Mutating a minibinder against a Por secretion system sorting domain protein

The target is the Por secretion system C-terminal sorting domain-containing protein from a Cyclobacteriaceae bacterium.

Target sequence: MKLTLITVLLSISVQIFANSPTTMAIVSNETSGIYKVVYQGQETGKVKMTILNNRQQVVFTEVIAQVSAFIRPYNFSGMEAGEYTIVLEDKTGKQVEKISYRKNVVVSTIHVAKLAHEDGKYILSATNNGTENILINIYDAKENIVYSKHEKVSGNFALIYNLKNVMSHSIRFEIVSDTGKVTSIVY

Starting binder sequence: SELEKRVRKKLRAFFRRVKEAAEEMDDNEIGLRVTMPVLEEDAEVMNRLAAKEFRRAFGLGDDDDDE

Every structure and binding effect described here is computed, not measured.

How is the binder with A22R and E23D expected to compare with the starting design? Prediction: Binding is likely impaired. In the binder's first helix, A22 touches target I160 and makes a backbone hydrogen bond to target K121, while E23 sits near the like charge of target E118. Neither replacement can be placed reliably. Arginine may be too large here, and aspartate keeps the negative charge, but their effects cannot be separated. The starting design stays.

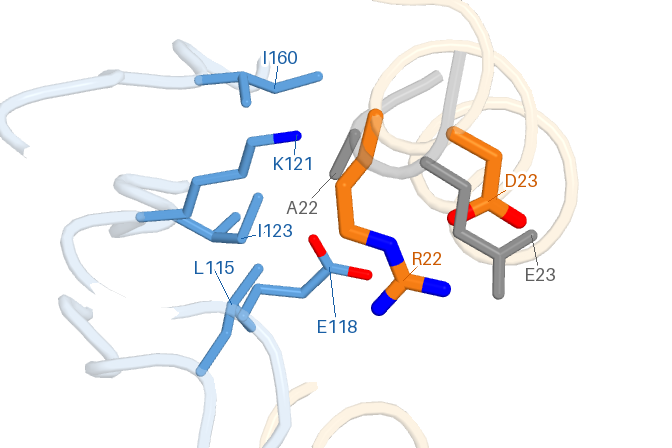
A22R and E23D near target E118, K121 and I160, with old side chains in gray, new ones in orange and target residues in blue. Here and below, any dashes link polar atoms that lie close in one sampled model; only those that persist from model to model count as bonds in the text.

Does F54L strengthen the binder's hold on the target? Prediction: No, binding gets much weaker. F54, in the binder's second helix, lies against target H111, V112, A113 and S125. The leucine's position is uncertain, but a smaller, branched side chain probably cannot cover this patch as the flat ring does. F54 is kept.

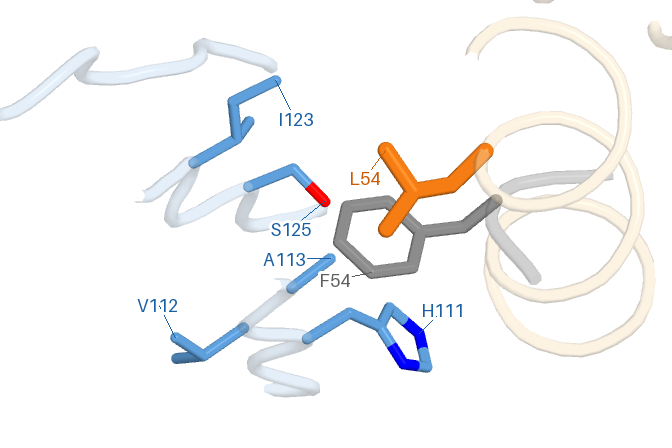
F54L beside target H111, V112, A113 and S125.

Does R33L tend to improve or spoil binding? Prediction: It tends to improve it greatly. On the binder's strand, R33 forms a salt bridge with target E151, hydrogen bonds to the backbone of K152 and touches L159. Leucine gives up both polar links and rests against target F157 and L159. A compact nonpolar side chain probably suits this pair better than a flexible, charged one that is costly to draw out of water. This mutant becomes the best design so far.

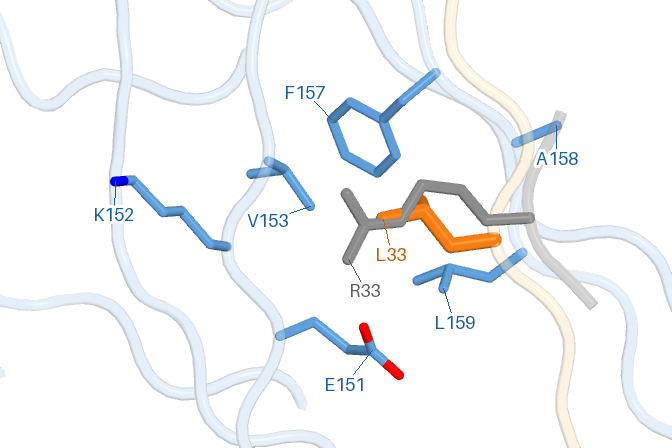
R33L among target E151, K152, F157 and L159.

Is the mutant with M36N and F54Y better than, worse than or tied with the best design so far? Prediction: Far worse. On the binder's strand, N36 keeps the backbone hydrogen bond with target N156 but loses methionine's packing there. Binder Y54 gains hydrogen bonds to the backbone of target A113 and I123, yet no longer nestles against V112 or I123. Either loss could matter, and both mutations are dropped.

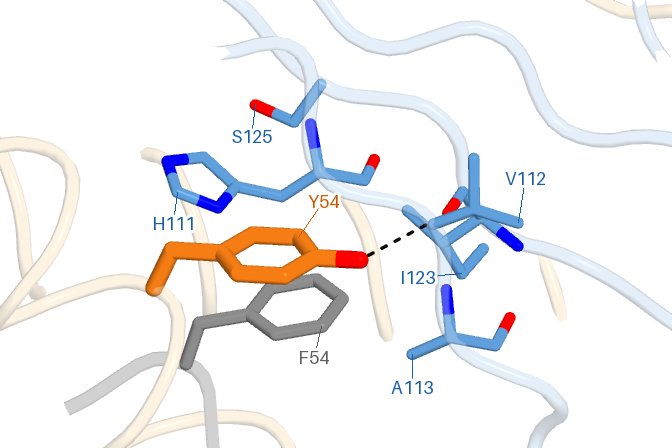
F54Y with target H111, V112, A113, I123 and S125.

With E29Q and F58D, does the binder become less sticky toward the target? Prediction: Yes, much less sticky. Binder loop residue 29 only grazes target N162 in either form. In the second helix, binder F58 covers target L115 and I123, whereas aspartate touches A113 and hydrogen bonds to H111. Binder F54 also shifts off target V112 and A113. Replacing a ring with a charge at a nonpolar patch is the likelier cause, though it is not isolated. Neither mutation is kept.

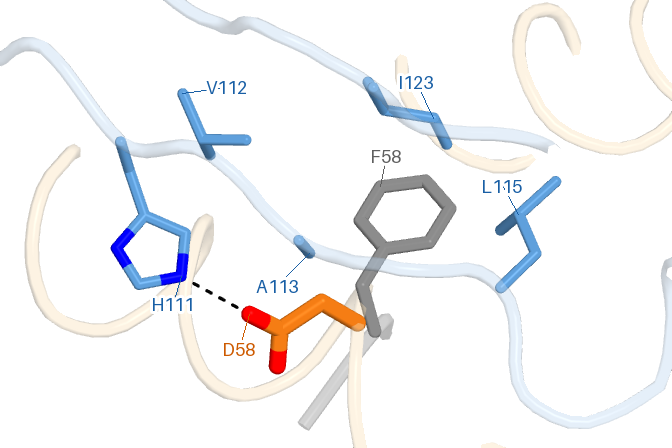
F58D near target H111, A113, L115 and I123.

What is the expected outcome of I30A with F58E, relative to the best design so far? Prediction: Binding is likely much impaired. In the binder's loop, A30 preserves isoleucine's contact with target Y147 and its backbone hydrogen bond with N162. Binder E58 touches target A113 but leaves L115 and I123. This again suggests that an acid is a poor substitute for F58, although the smaller loop residue may contribute. The mutant is set aside.

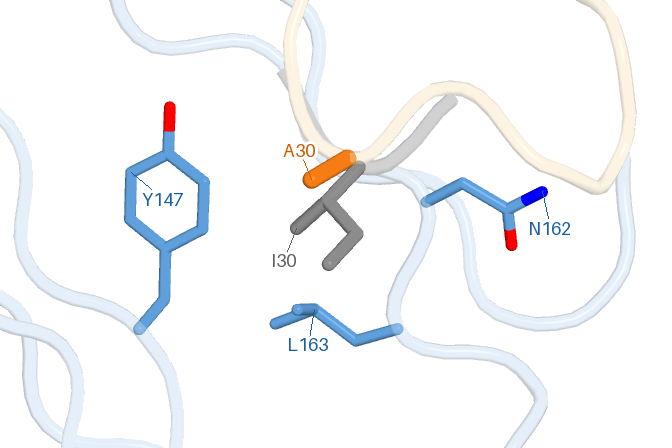
I30A beside target Y147, N162 and L163.

Does A50G tighten the binder's grip? Prediction: No, binding stays roughly where it was. A50, in the binder's second helix, only brushes target T127, and glycine makes no lasting contact. There seems to be little to lose by removing this methyl group. The best design so far is unchanged.

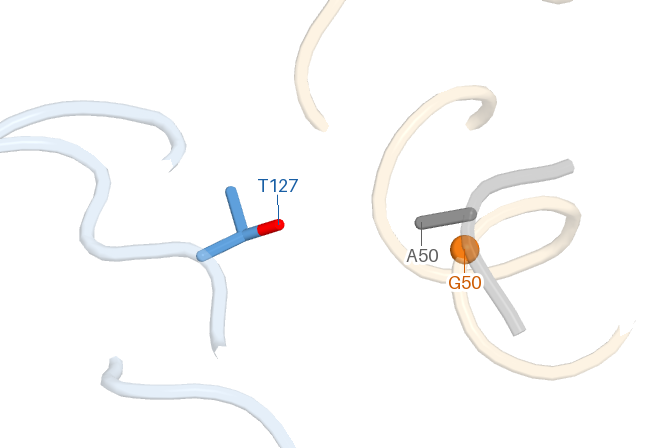
A50G next to target T127.

Do L11R and E40P together tend to improve or spoil binding? Prediction: They tend to spoil it. L11, in the binder's first helix, scarcely reaches target N156, while arginine hydrogen bonds to both T127 and N156. Binder position 40, in the second helix, has no stable target contact before or after. The contacts do not explain the decline, though either mutation might disturb the binder's own fold. Neither is carried forward.

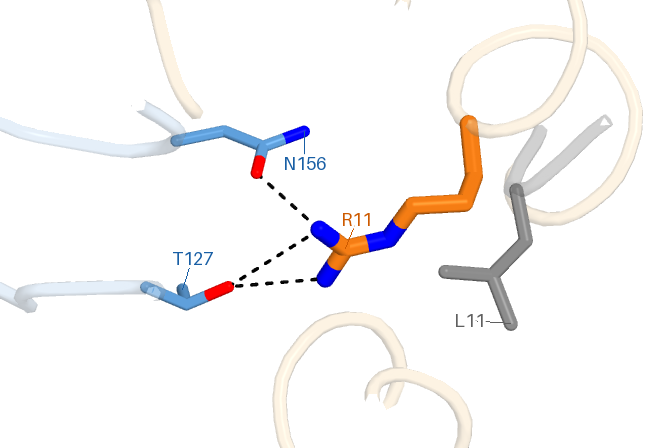
L11R with target T127 and N156.

Which label fits M25F: better, worse or tie? Prediction: Worse, by a wide margin. M25, in the loop after the binder's first helix, lies against target I160 and N162. Phenylalanine keeps only the N162 contact. A flexible methionine can probably bend toward I160 in a way that a rigid ring cannot, so M25 stays.

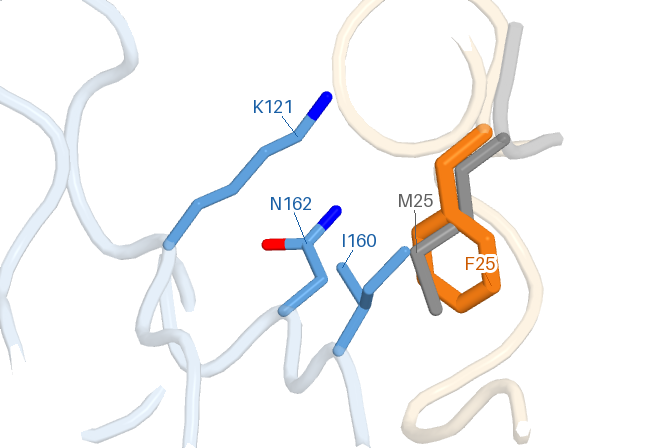
M25F near target K121, I160 and N162.

Do E40T and F54Y make the binder less sticky? Prediction: Yes, far less sticky. Binder position 40 again has no lasting contact with the target. Binder Y54 trades packing against target V112 and I123 for hydrogen bonds to the backbone of A113 and I123, and binder L60 now touches target A113. Suspicion falls mainly on the tyrosine, and both mutations are discarded.

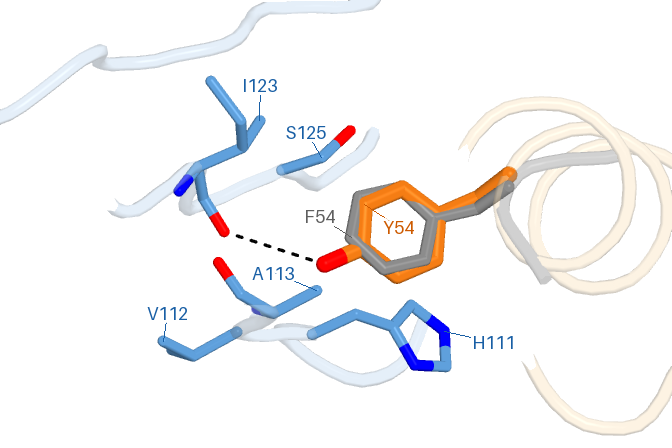
F54Y among target V112, A113, I123 and S125.

How should L32M with F54Y fare against the best design so far? Prediction: Binding is likely much impaired. On the binder's strand, M32 retains leucine's packing and backbone hydrogen bond with target I160, and binder T35 gains contact with target F157. Binder Y54 makes the same trade as before. Tyrosine has now fared badly with three different partner mutations, which suggests that its hydroxyl upsets the ring's fit despite the added hydrogen bonds. Neither change is kept.

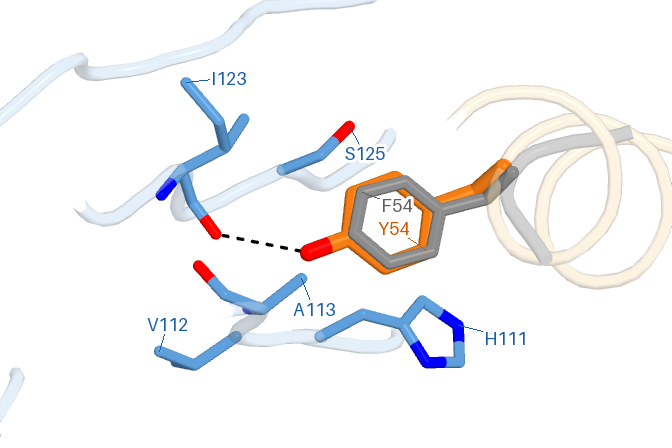
F54Y beside target H111, V112, A113 and I123.

Do F14S and L32G strengthen the binder's hold? Prediction: No, binding gets weaker. F14, in the binder's first helix, spans target N156, F157 and A158, while serine makes no persistent contact. Binder G32 keeps its backbone hydrogen bond with target I160 but has no side chain to lay against it. Binder V18 and V38 also lose contacts, although E23 and M25 gain some. The loss of nonpolar bulk at either mutated site could be responsible, and the mutant is dropped.

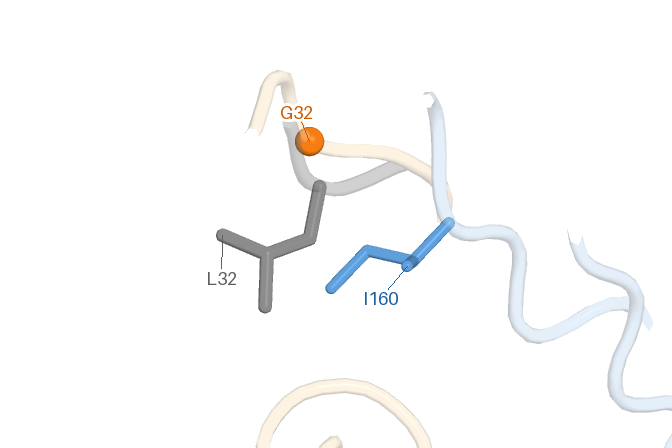
L32G next to target I160.

Is the pairing of L33I and F54V apt to improve or spoil binding? Prediction: It tends to spoil it badly. Binder I33 still meets target L159 but loses F157. Binder V54 only skims target H111 and S125, where phenylalanine covers those residues along with V112, A113 and I123. A few contacts appear elsewhere, apparently without making up the difference. The result agrees with F54L, though L33I may share the blame. Both are left behind.

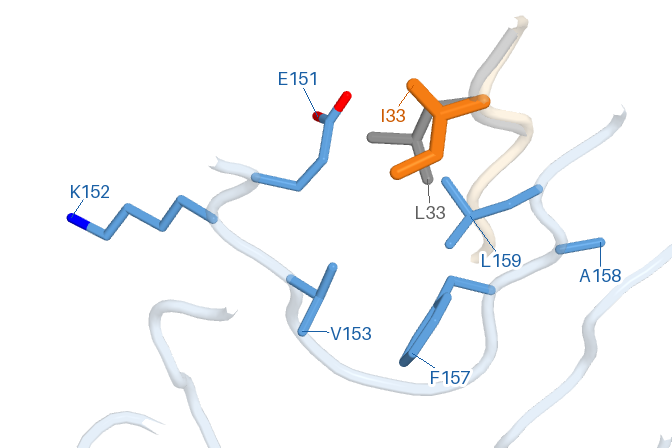
L33I with target F157, A158 and L159.

Does the mutant with I30R and L33F count as better, worse or a tie? Prediction: Far worse. Binder R30 keeps the backbone link to target N162 and hydrogen bonds to the backbone of V146, but loses isoleucine's contact with Y147. Binder F33 keeps target F157 and reaches E151 and V153 instead of L159. Leaving Y147 or L159 uncovered may be costly, but the two effects cannot be told apart. Neither mutation is retained.

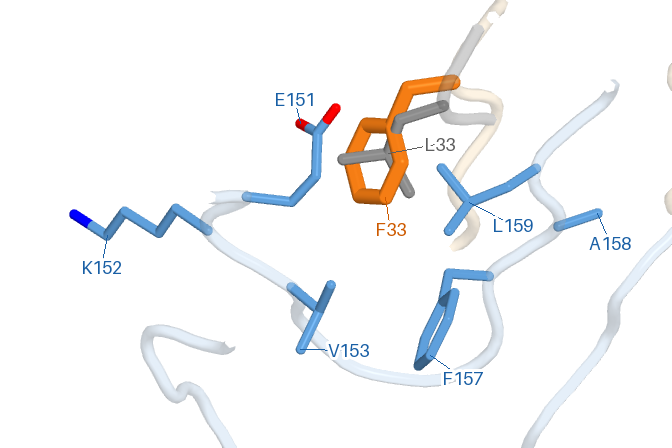
L33F among target E151, V153, F157 and L159.

With E23H and L32W, does the binder become less sticky? Prediction: Yes, less sticky. Binder H23 replaces the like-charge encounter with target E118 by a hydrogen bond. Binder W32 keeps both the packing and the backbone hydrogen bond with target I160. These contacts do not account for the result, although the bulky tryptophan might strain the fit. The best design so far still carries R33L alone.

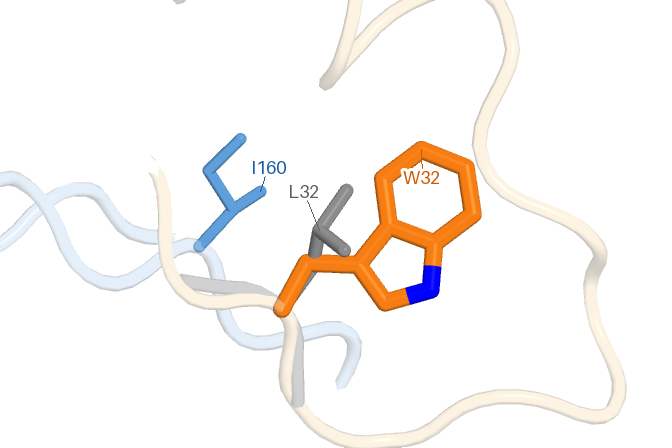
L32W beside target I160.

What binding outcome is expected from E44Q with N47A? Prediction: Likely improved relative to the best design so far. Both lie in the binder's second helix. E44 has no stable target contact, whereas Q44 lightly touches target V106, and binder position 47 meets target T127 as either asparagine or alanine. Nearby, binder A43 gains contact with target V106 and N129, and binder M46 with target T127. Removing a charge and shortening a side chain may let the helix settle closer, but neither mutation can be credited alone. Both are carried forward with R33L.

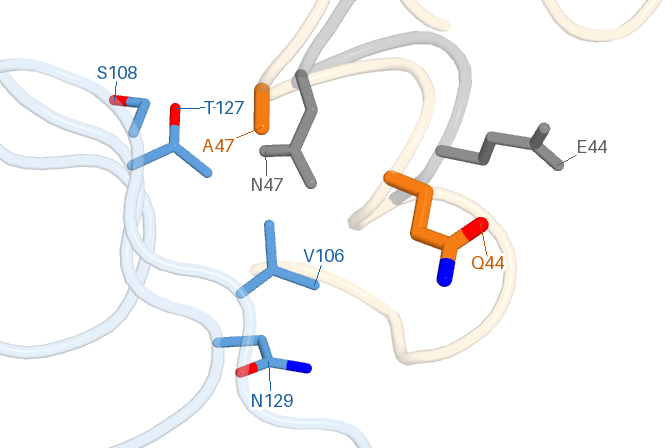
N47A and E44Q near target V106, S108, T127 and N129.

Do M36F and A50F strengthen how the binder holds the target? Prediction: Yes, they strengthen binding. Binder A50 only grazes target H111 and T127, while F50 spreads across H111, S125, A126 and T127. Binder F36 keeps the backbone hydrogen bond with target N156 but loses methionine's packing there. Binder T35 gains contact with target F157, while binder A47 and F54 lose target T127 and I123, respectively. The ring at position 50 plausibly fills space that alanine leaves empty, which fits the small effect of A50G, but its share is not separated from that of M36F. Both mutations are kept.

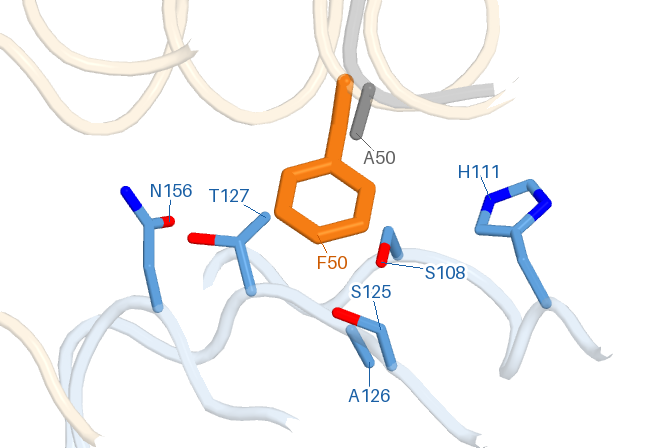
A50F with target H111, S125, A126 and T127.

The best design overall carries R33L, M36F, E44Q, N47A and A50F. It is predicted to bind far better than the starting design, and its interface is modelled with confidence.

Final binder sequence: SELEKRVRKKLRAFFRRVKEAAEEMDDNEIGLLVTFPVLEEDAQVMARLFAKEFRRAFGLGDDDDDE

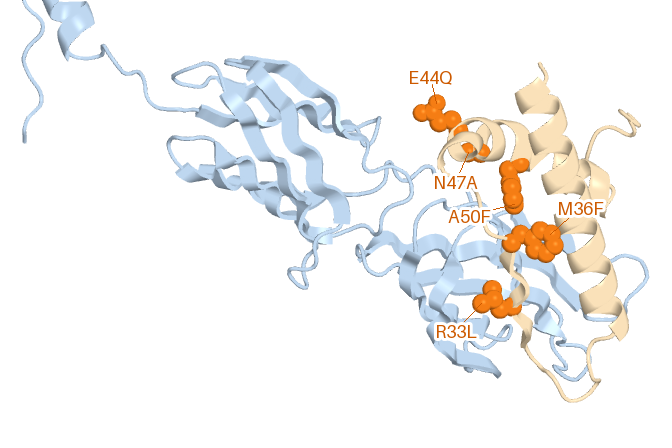
The whole final complex, with the target in pale blue, the binder in pale orange and the side chains that differ from the start as orange spheres.

The predictions favor a binder that pairs its backbone with a target strand, through binder positions 30, 32, 34 and 36 and target N162, I160, A158 and N156, and surrounds that pairing with nonpolar side chains. The clearest gain comes from leucine at binder position 33, against target F157 and L159, even at the cost of a salt bridge. Flexible methionine is favored over phenylalanine at position 25. Binder F14, V18, I30 and L32 complete this part of the modelled interface, though none is tested alone.

Along the binder's second helix, the predictions favor phenylalanine at position 54, over target H111, V112, A113 and S125. Paired mutations also support phenylalanine at 58, phenylalanines at 50 and strand position 36 together, and neutral Q44 with small A47. They argue against shrinking F54 or adding a hydroxyl to it, placing an acid at 58, or stripping the side chains from 14 and 32 together. In these models, a new hydrogen bond is generally a poor exchange for well-fitted nonpolar contact.